Student: The target is GTPase activating protein homolog 4 (mgp4) from Dictyostelium discoideum, possibly a single domain of it: IPIEEIMFKQKSKFPNLDIPYILVLLVNLIKKLDNGMGMKTEGIFRIPGHTSEVNALKKLINEQGEYQFPPDLYSIHPIASLLKLWLREMPQPLIPNYVYDKSLECQSIEEFIVFFKFLPASNQKIITYLAGFLNELVQPDNVVTSKMNLDNVAMVFAPSFLRCDSQDMILANVDREKTLVKLIIEGYLKLS

The starting binder is a nanobody: EVQLVESGGGLVQPGGSLRLSCAASGFTFSDYAMGWFRQAPGQEREFVAFITWSGGSTDYSDSAKGRFTISRDNAKNTVYLQMNSLKPEDTGVYFCAASRDYYTEGEFYDYWGQGTQVTVSS

Computed backbone of the complex, before any changes:
Amino acid sequence: IPIEEIMFKQKSKFPNLDIPYILVLLVNLIKKLDNGMGMKTEGIFRIPGHTSEVNALKKLINEQGEYQFPPDLYSIHPIASLLKLWLREMPQPLIPNYVYDKSLECQSIEEFIVFFKFLPASNQKIITYLAGFLNELVQPDNVVTSKMNLDNVAMVFAPSFLRCDSQDMILANVDREKTLVKLIIEGYLKLS
Amino acid sequence: EVQLVESGGGLVQPGGSLRLSCAASGFTFSDYAMGWFRQAPGQEREFVAFITWSGGSTDYSDSAKGRFTISRDNAKNTVYLQMNSLKPEDTGVYFCAASRDYYTEGEFYDYWGQGTQVTVSS
């Protein structure tokens, strides 16, 4: 479902929220679960949640029309898996294909900002929100336990931010995509 | 050039076993999650199993759980599917696939093998 349609449908319940509620819900669950220690979970965003649990979460969202999760689905790994999957399933990637090549040329956050401001407002807000979360995730006090440093997180989140349309460029662009996501995470304060 | 080449398919009786292999080349194998999918005639391709980059985590479709085991050997650039207690319903072409992340959705896999036929028949 396109971002604009999501924002339209959620307006009655969340009129003051300018990004999809599901993102806020999943990020907040990660931060709050395990007695506030969710971001320190070893292998977070790398270890998959069990497919059955991820599918149950997706089904609950679809059936209720509300973004509520039952208490018995507290595990961090299914929630982290769903966050990445939800972003991947969007009709267009967060960084739209029409700026894909230009975005990979960026050597600094300042170069990225030049065309970031041309993106739809929803894309800008979602990218900024996620970059802030991921910046917090990769702080040293979390990484010492999670073992998920900036490089690791950028690698596993690259498919959630970008999609290469050219089959023959996928391999050539792997490191470039990771580098761009690292720039975005490190420079997130400048996006706002 | 990326290549994924499946082998090990064949004809087997119900209750039998087969071990599928998929040899990978043309990319850094350890950077990719791997999956197995299957397709029966006239049906859509369906998820069977995936395995993460290092082999540390796996998951399976409901029909494969308990009977099939996915594994990988990153030193040999190979992913395997051990299939036990085979049923006629397991008949189809089995494909290995590679992606930057783990997925049950075939549309998110970047590279595909040509497939190997598995036939389970009495």

Where does it sit?

Tutor: Every structure and outcome here is computed, and none is measured. Numbering is sequential along each chain, with no antibody scheme. The binder's CDR2 lies against a target loop containing R46 and P48. CDR3 reaches helices bearing target K84, R88, E89 and E177, while binder V2, F27, Y32 and Y111 gather around target L171.

Student: The first trial makes two replacements, Y to F at position 32 and Y to L at position 111. Is it predicted to bind worse than the template, our best design so far?

Tutor: No, it is about equivalent, so the starting design stays. In CDR1, F32 touches target L171 as tyrosine does, without needing the hydroxyl. In CDR3, the smaller L111 keeps target L171 but loses Q167 and I170. New packing elsewhere, including binder R100 against target P159, may compensate.

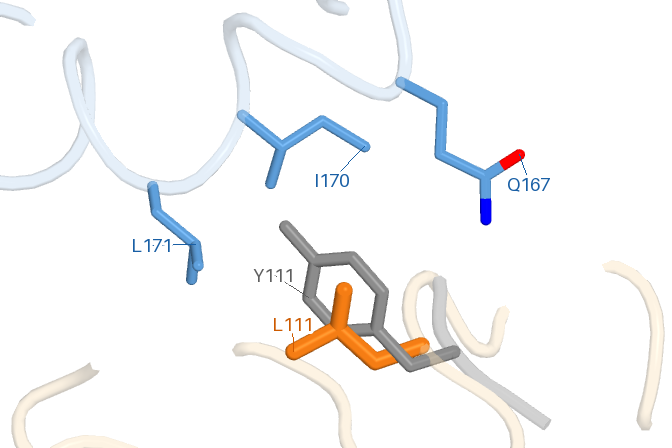
Y to L at position 111 beside target Q167, I170 and L171, with the old side chain gray, the new one orange and target residues blue. Only one of the repeated predictions is pictured each time, with dashes for its possible hydrogen bonds; the text counts only contacts that most of the models share.

Student: Does S to W at position 54 improve predicted affinity?

Tutor: No, predicted affinity drops, and the template stays. The CDR2 serine only grazes target R46, whereas tryptophan rests against R46 and I47. However, binder Y32 and Y111 lose their packing against target L171, so accommodating the large ring may disturb the fit elsewhere.

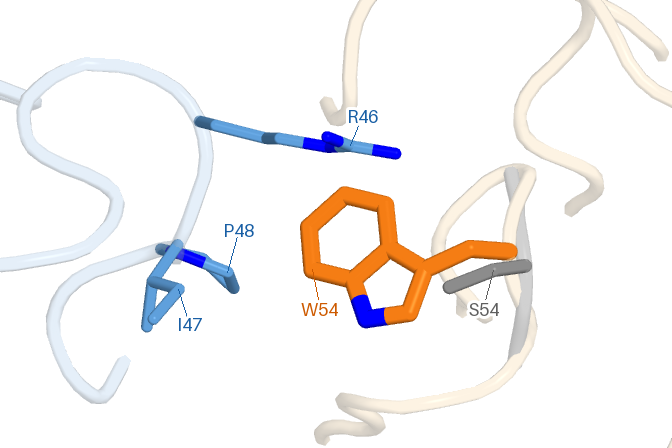
S to W at position 54, with target R46, I47 and P48.

Student: Would a variant with E to D at position 107 and F to Y at position 108 outcompete the template?

Tutor: Plausibly not; they look evenly matched in the predictions, and the template is unchanged. In CDR3, neither acid at 107 has a lasting target contact. Y108 keeps the ring against target R88 and E89 and adds a hydrogen bond to E89, with no evident net benefit.

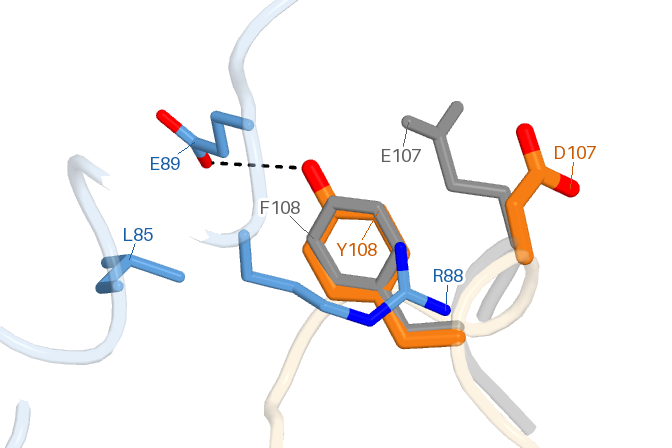
F to Y at position 108 and E to D at position 107, with target L85, R88 and E89.

Student: Is binding preserved, improved or reduced following T to R at position 28 and E to D at position 107?

Tutor: Improved, by prediction, and this becomes the template. Neither position 28, in CDR1, nor 107 steadily touches the target before or after. Binder E105 no longer sits near target E89, which might ease repulsion, but that also happens in the previous trial without a gain. The contacts leave this improvement unexplained.

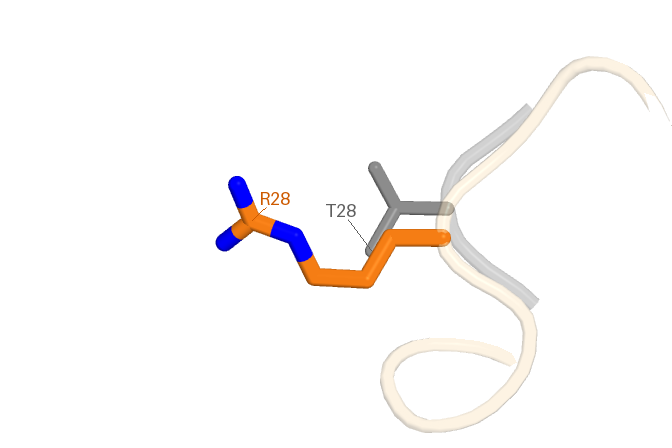
T to R at position 28, with no target residue near enough to draw.

Student: Is a variant with F to Y at position 50 and S to D at position 54 worse at binding than this new template?

Tutor: No, it is predicted to be equivalent, and is set aside. Either ring at CDR2 position 50 lies against target P48. D54 brings a negative charge toward target R46 but only brushes it, so the loop is held much as before.

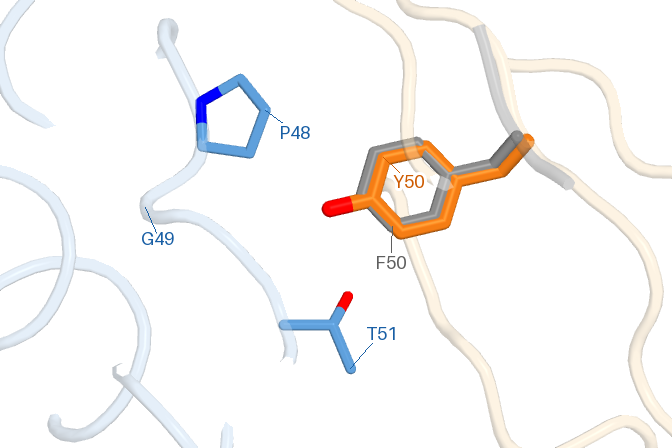
F to Y at position 50, with target P48, G49 and T51.

Student: Does affinity improve with R to T at position 28 and Y to W at position 103?

Tutor: No, computed affinity drops, so neither is kept. In CDR3, Y103 leans on target R88, and the larger W103 also reaches K84 and L85. Position 28 remains out of contact. The wider contact doesn't yield a better design, though either replacement could be responsible for the loss.

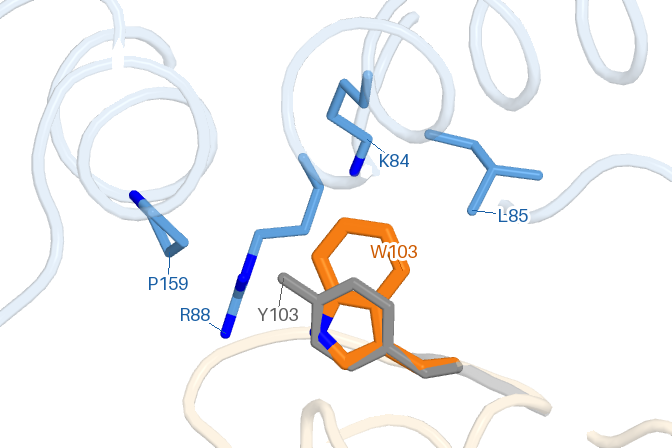
Y to W at position 103, with target K84, L85, R88 and P159.

Student: Take S to D at position 54, S to E at position 57 and K to R at position 65. Would that outcompete the template?

Tutor: Plausibly not; their predicted binding is similar, and the template holds. D54 now forms a salt bridge with target R46. Also in CDR2, the longer E57 touches target I47 as well as P48, while framework position 65 stays clear of the interface. The added contacts look suitable but bring no clear gain.

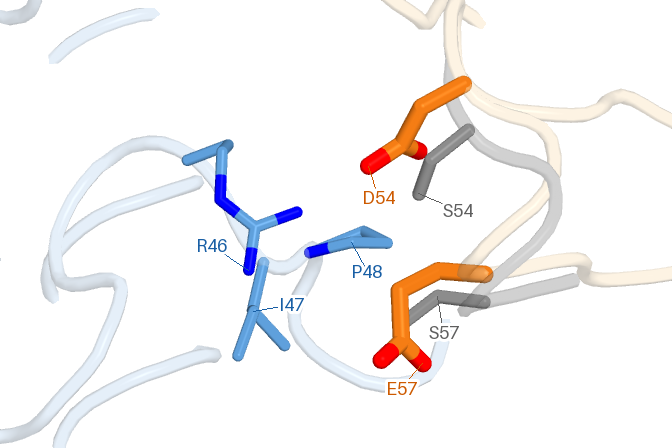
S to E at position 57 and S to D at position 54, with target R46, I47 and P48.

Student: Following F to Y at position 108 and D to M at position 110, is binding preserved, improved or reduced?

Tutor: Greatly reduced in the prediction, and the pair is dropped. In the template's CDR3, F108 meets target R88 and E89, while D110 touches target I170 and hydrogen-bonds through its backbone to Q167. The variant cannot be placed reliably, so its contacts are unknown. Y108 is tolerated in an earlier trial, which casts suspicion on the longer, nonpolar methionine without isolating it.

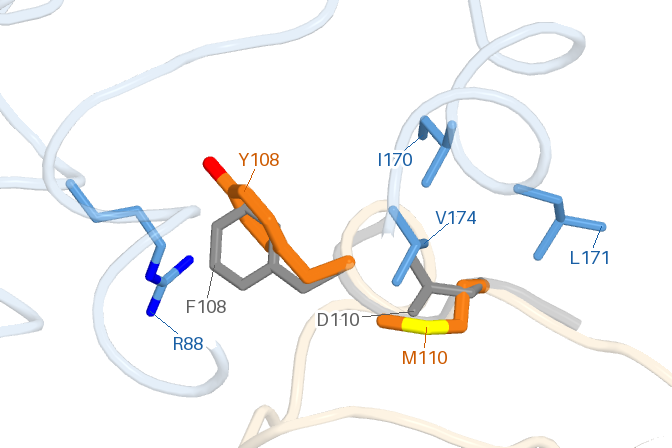
D to M at position 110 and F to Y at position 108, with the old binder overlaid on the new pose and target R88, I170, L171 and V174.

Student: Does combining F to Y at position 50, S to D at position 54 and S to E at position 57 make binding worse?

Tutor: Yes, modelled binding is worse, and the template stays. D54 again pairs with target R46, and E57 touches target I47 and P48. But Y50 trades packing against target P48 for a hydrogen bond to T51. Binder T104 loses target T51, and binder V2 and F27 lose target L171. All three replacements are tolerated in other combinations, so together they may shift how the binder sits.

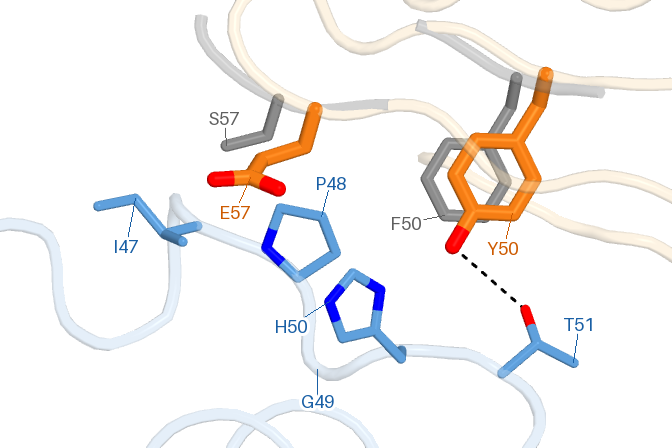
S to E at position 57 and F to Y at position 50, with target I47, P48, G49, H50 and T51.

Student: Tell me whether S to D at position 54 with S to A at position 99 improves affinity.

Tutor: Yes, predicted affinity improves, and both join the template. Where serine has no stable contact, D54 forms a salt bridge with target R46. Position 99, in CDR3, has no steady target contact either way. The charge pairing plausibly helps, but it appears earlier without a gain, so alanine may contribute indirectly, perhaps through loop shape.

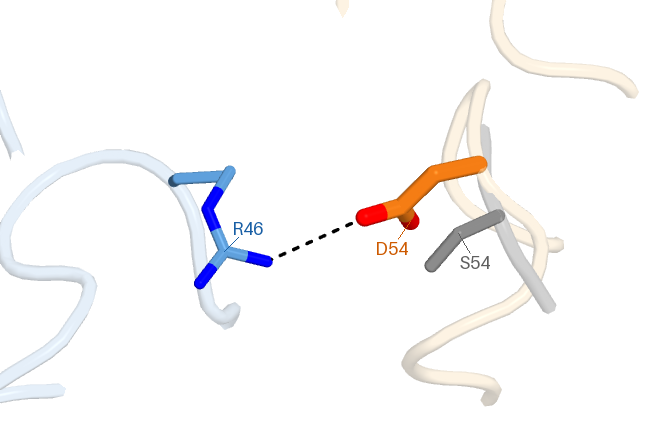
S to D at position 54, with target R46.

Student: Would D to W at position 31, Y to D at position 103 and Y to W at position 111 together outcompete that template?

Tutor: No, the variant is expected to lose by a wide margin, and is discarded. In the template, D31 in CDR1 grazes target M155, Y103 lies against target R88, and Y111 against target I170. No dependable pose emerges for the variant. Two bulky rings might crowd the interface, and aspartate lacks tyrosine's broad packing surface, but these effects cannot be separated.

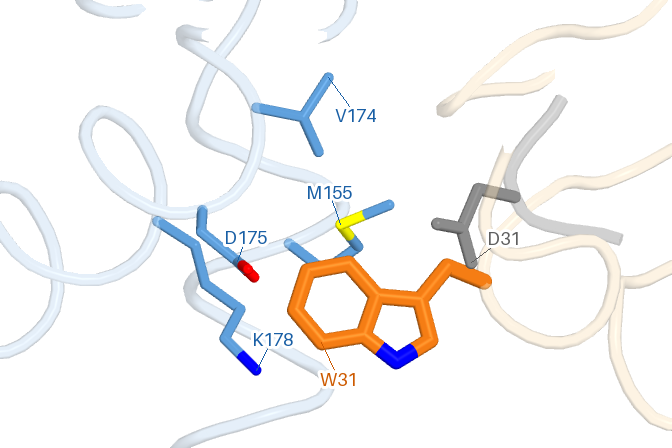
D to W at position 31, with target M155, V174, D175 and K178.

Student: Is binding preserved, improved or reduced after Y to W at position 32, F to Y at position 50 and G to E at position 55?

Tutor: Improved, as modelled, and all three enter the template. Y32 only skims target I170, L171 and V174, whereas the larger W32 settles against L171. Y50 keeps a ring on target P48. In CDR2, E55 adds packing and a salt bridge with target R46, where glycine offers neither. Hydrophobic cover and a second acid beside the arginine could both help, though neither is tested alone.

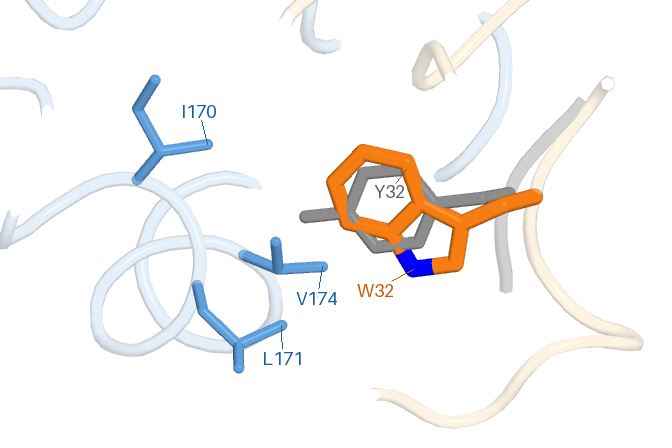
Y to W at position 32, with target I170, L171 and V174.

Student: Is binding worse with R to T at position 28, S to E at position 57 and A to S at position 99?

Tutor: No, it is predicted to be about the same, and the template stands. E57 again adds target I47 to the P48 contact, while positions 28 and 99 remain without steady partners. Either R28 and A99 matter little in this setting, or E57 offsets their removal.

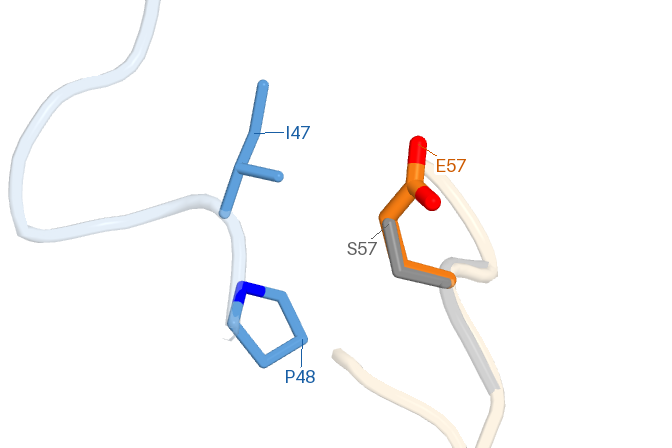
S to E at position 57, with target I47 and P48.

Student: Does D to N at position 110 improve affinity?

Tutor: No, computed affinity is steady, so D110 stays. The similarly shaped asparagine keeps both the backbone hydrogen bond to target Q167 and the packing against I170, suggesting that the charge is dispensable. Elsewhere, binder W32 moves from target L171 to V174, and binder E55 loses target R46. New packing by binder W53 and R100 may balance that loss.

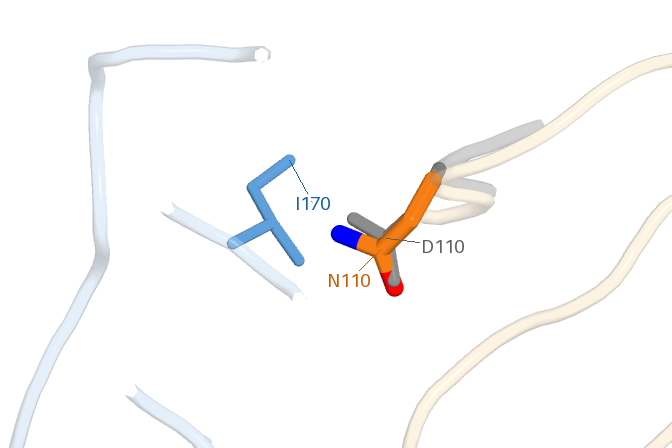
D to N at position 110, with target I170.

Student: Which design is best overall?

Tutor: The template from the twelfth trial, predicted to bind far better than the start: EVQLVESGGGLVQPGGSLRLSCAASGFRFSDWAMGWFRQAPGQEREFVAYITWDEGSTDYSDSAKGRFTISRDNAKNTVYLQMNSLKPEDTGVYFCAAARDYYTEGDFYDYWGQGTQVTVSS

It carries R28, W32, Y50, D54, E55, A99 and D107, and its interface is modelled with confidence.

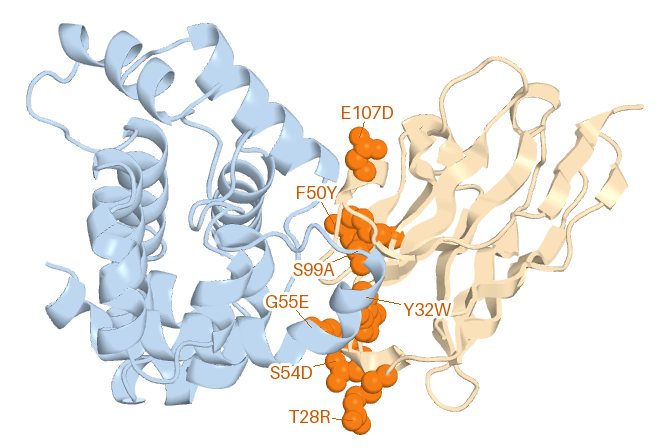
The whole final complex, with the target pale blue, the binder pale orange and side chains that differ from the start as orange spheres.

Student: What does this target want from a binder?

Tutor: Around the target loop, the predictions favor acids at binder positions 54 and 55 facing target R46, with binder W53 alongside, and an aromatic ring at 50 against target P48. Binder D59 hydrogen-bonds to target T51. Target L171 is covered by hydrophobic side chains at binder positions 2, 27 and 32.

In CDR3, the favored design pairs R100 with target E177 and D101 with target K84, and sets Y102 against target P48 and S81, although no trial varies these three. It keeps aromatic rings at 103 and 108 against target R88, and at 111 against target I170. A compact polar residue, D or N, suits position 110.

The predictions disfavor tryptophan at 54. They also suggest caution with methionine at 110, tryptophan or aspartate at 103, and tryptophan at 31 or 111, each seen only alongside other replacements. Above all, they favor keeping the target loop and helices engaged together, since a contact gained in one place can come with losses in another.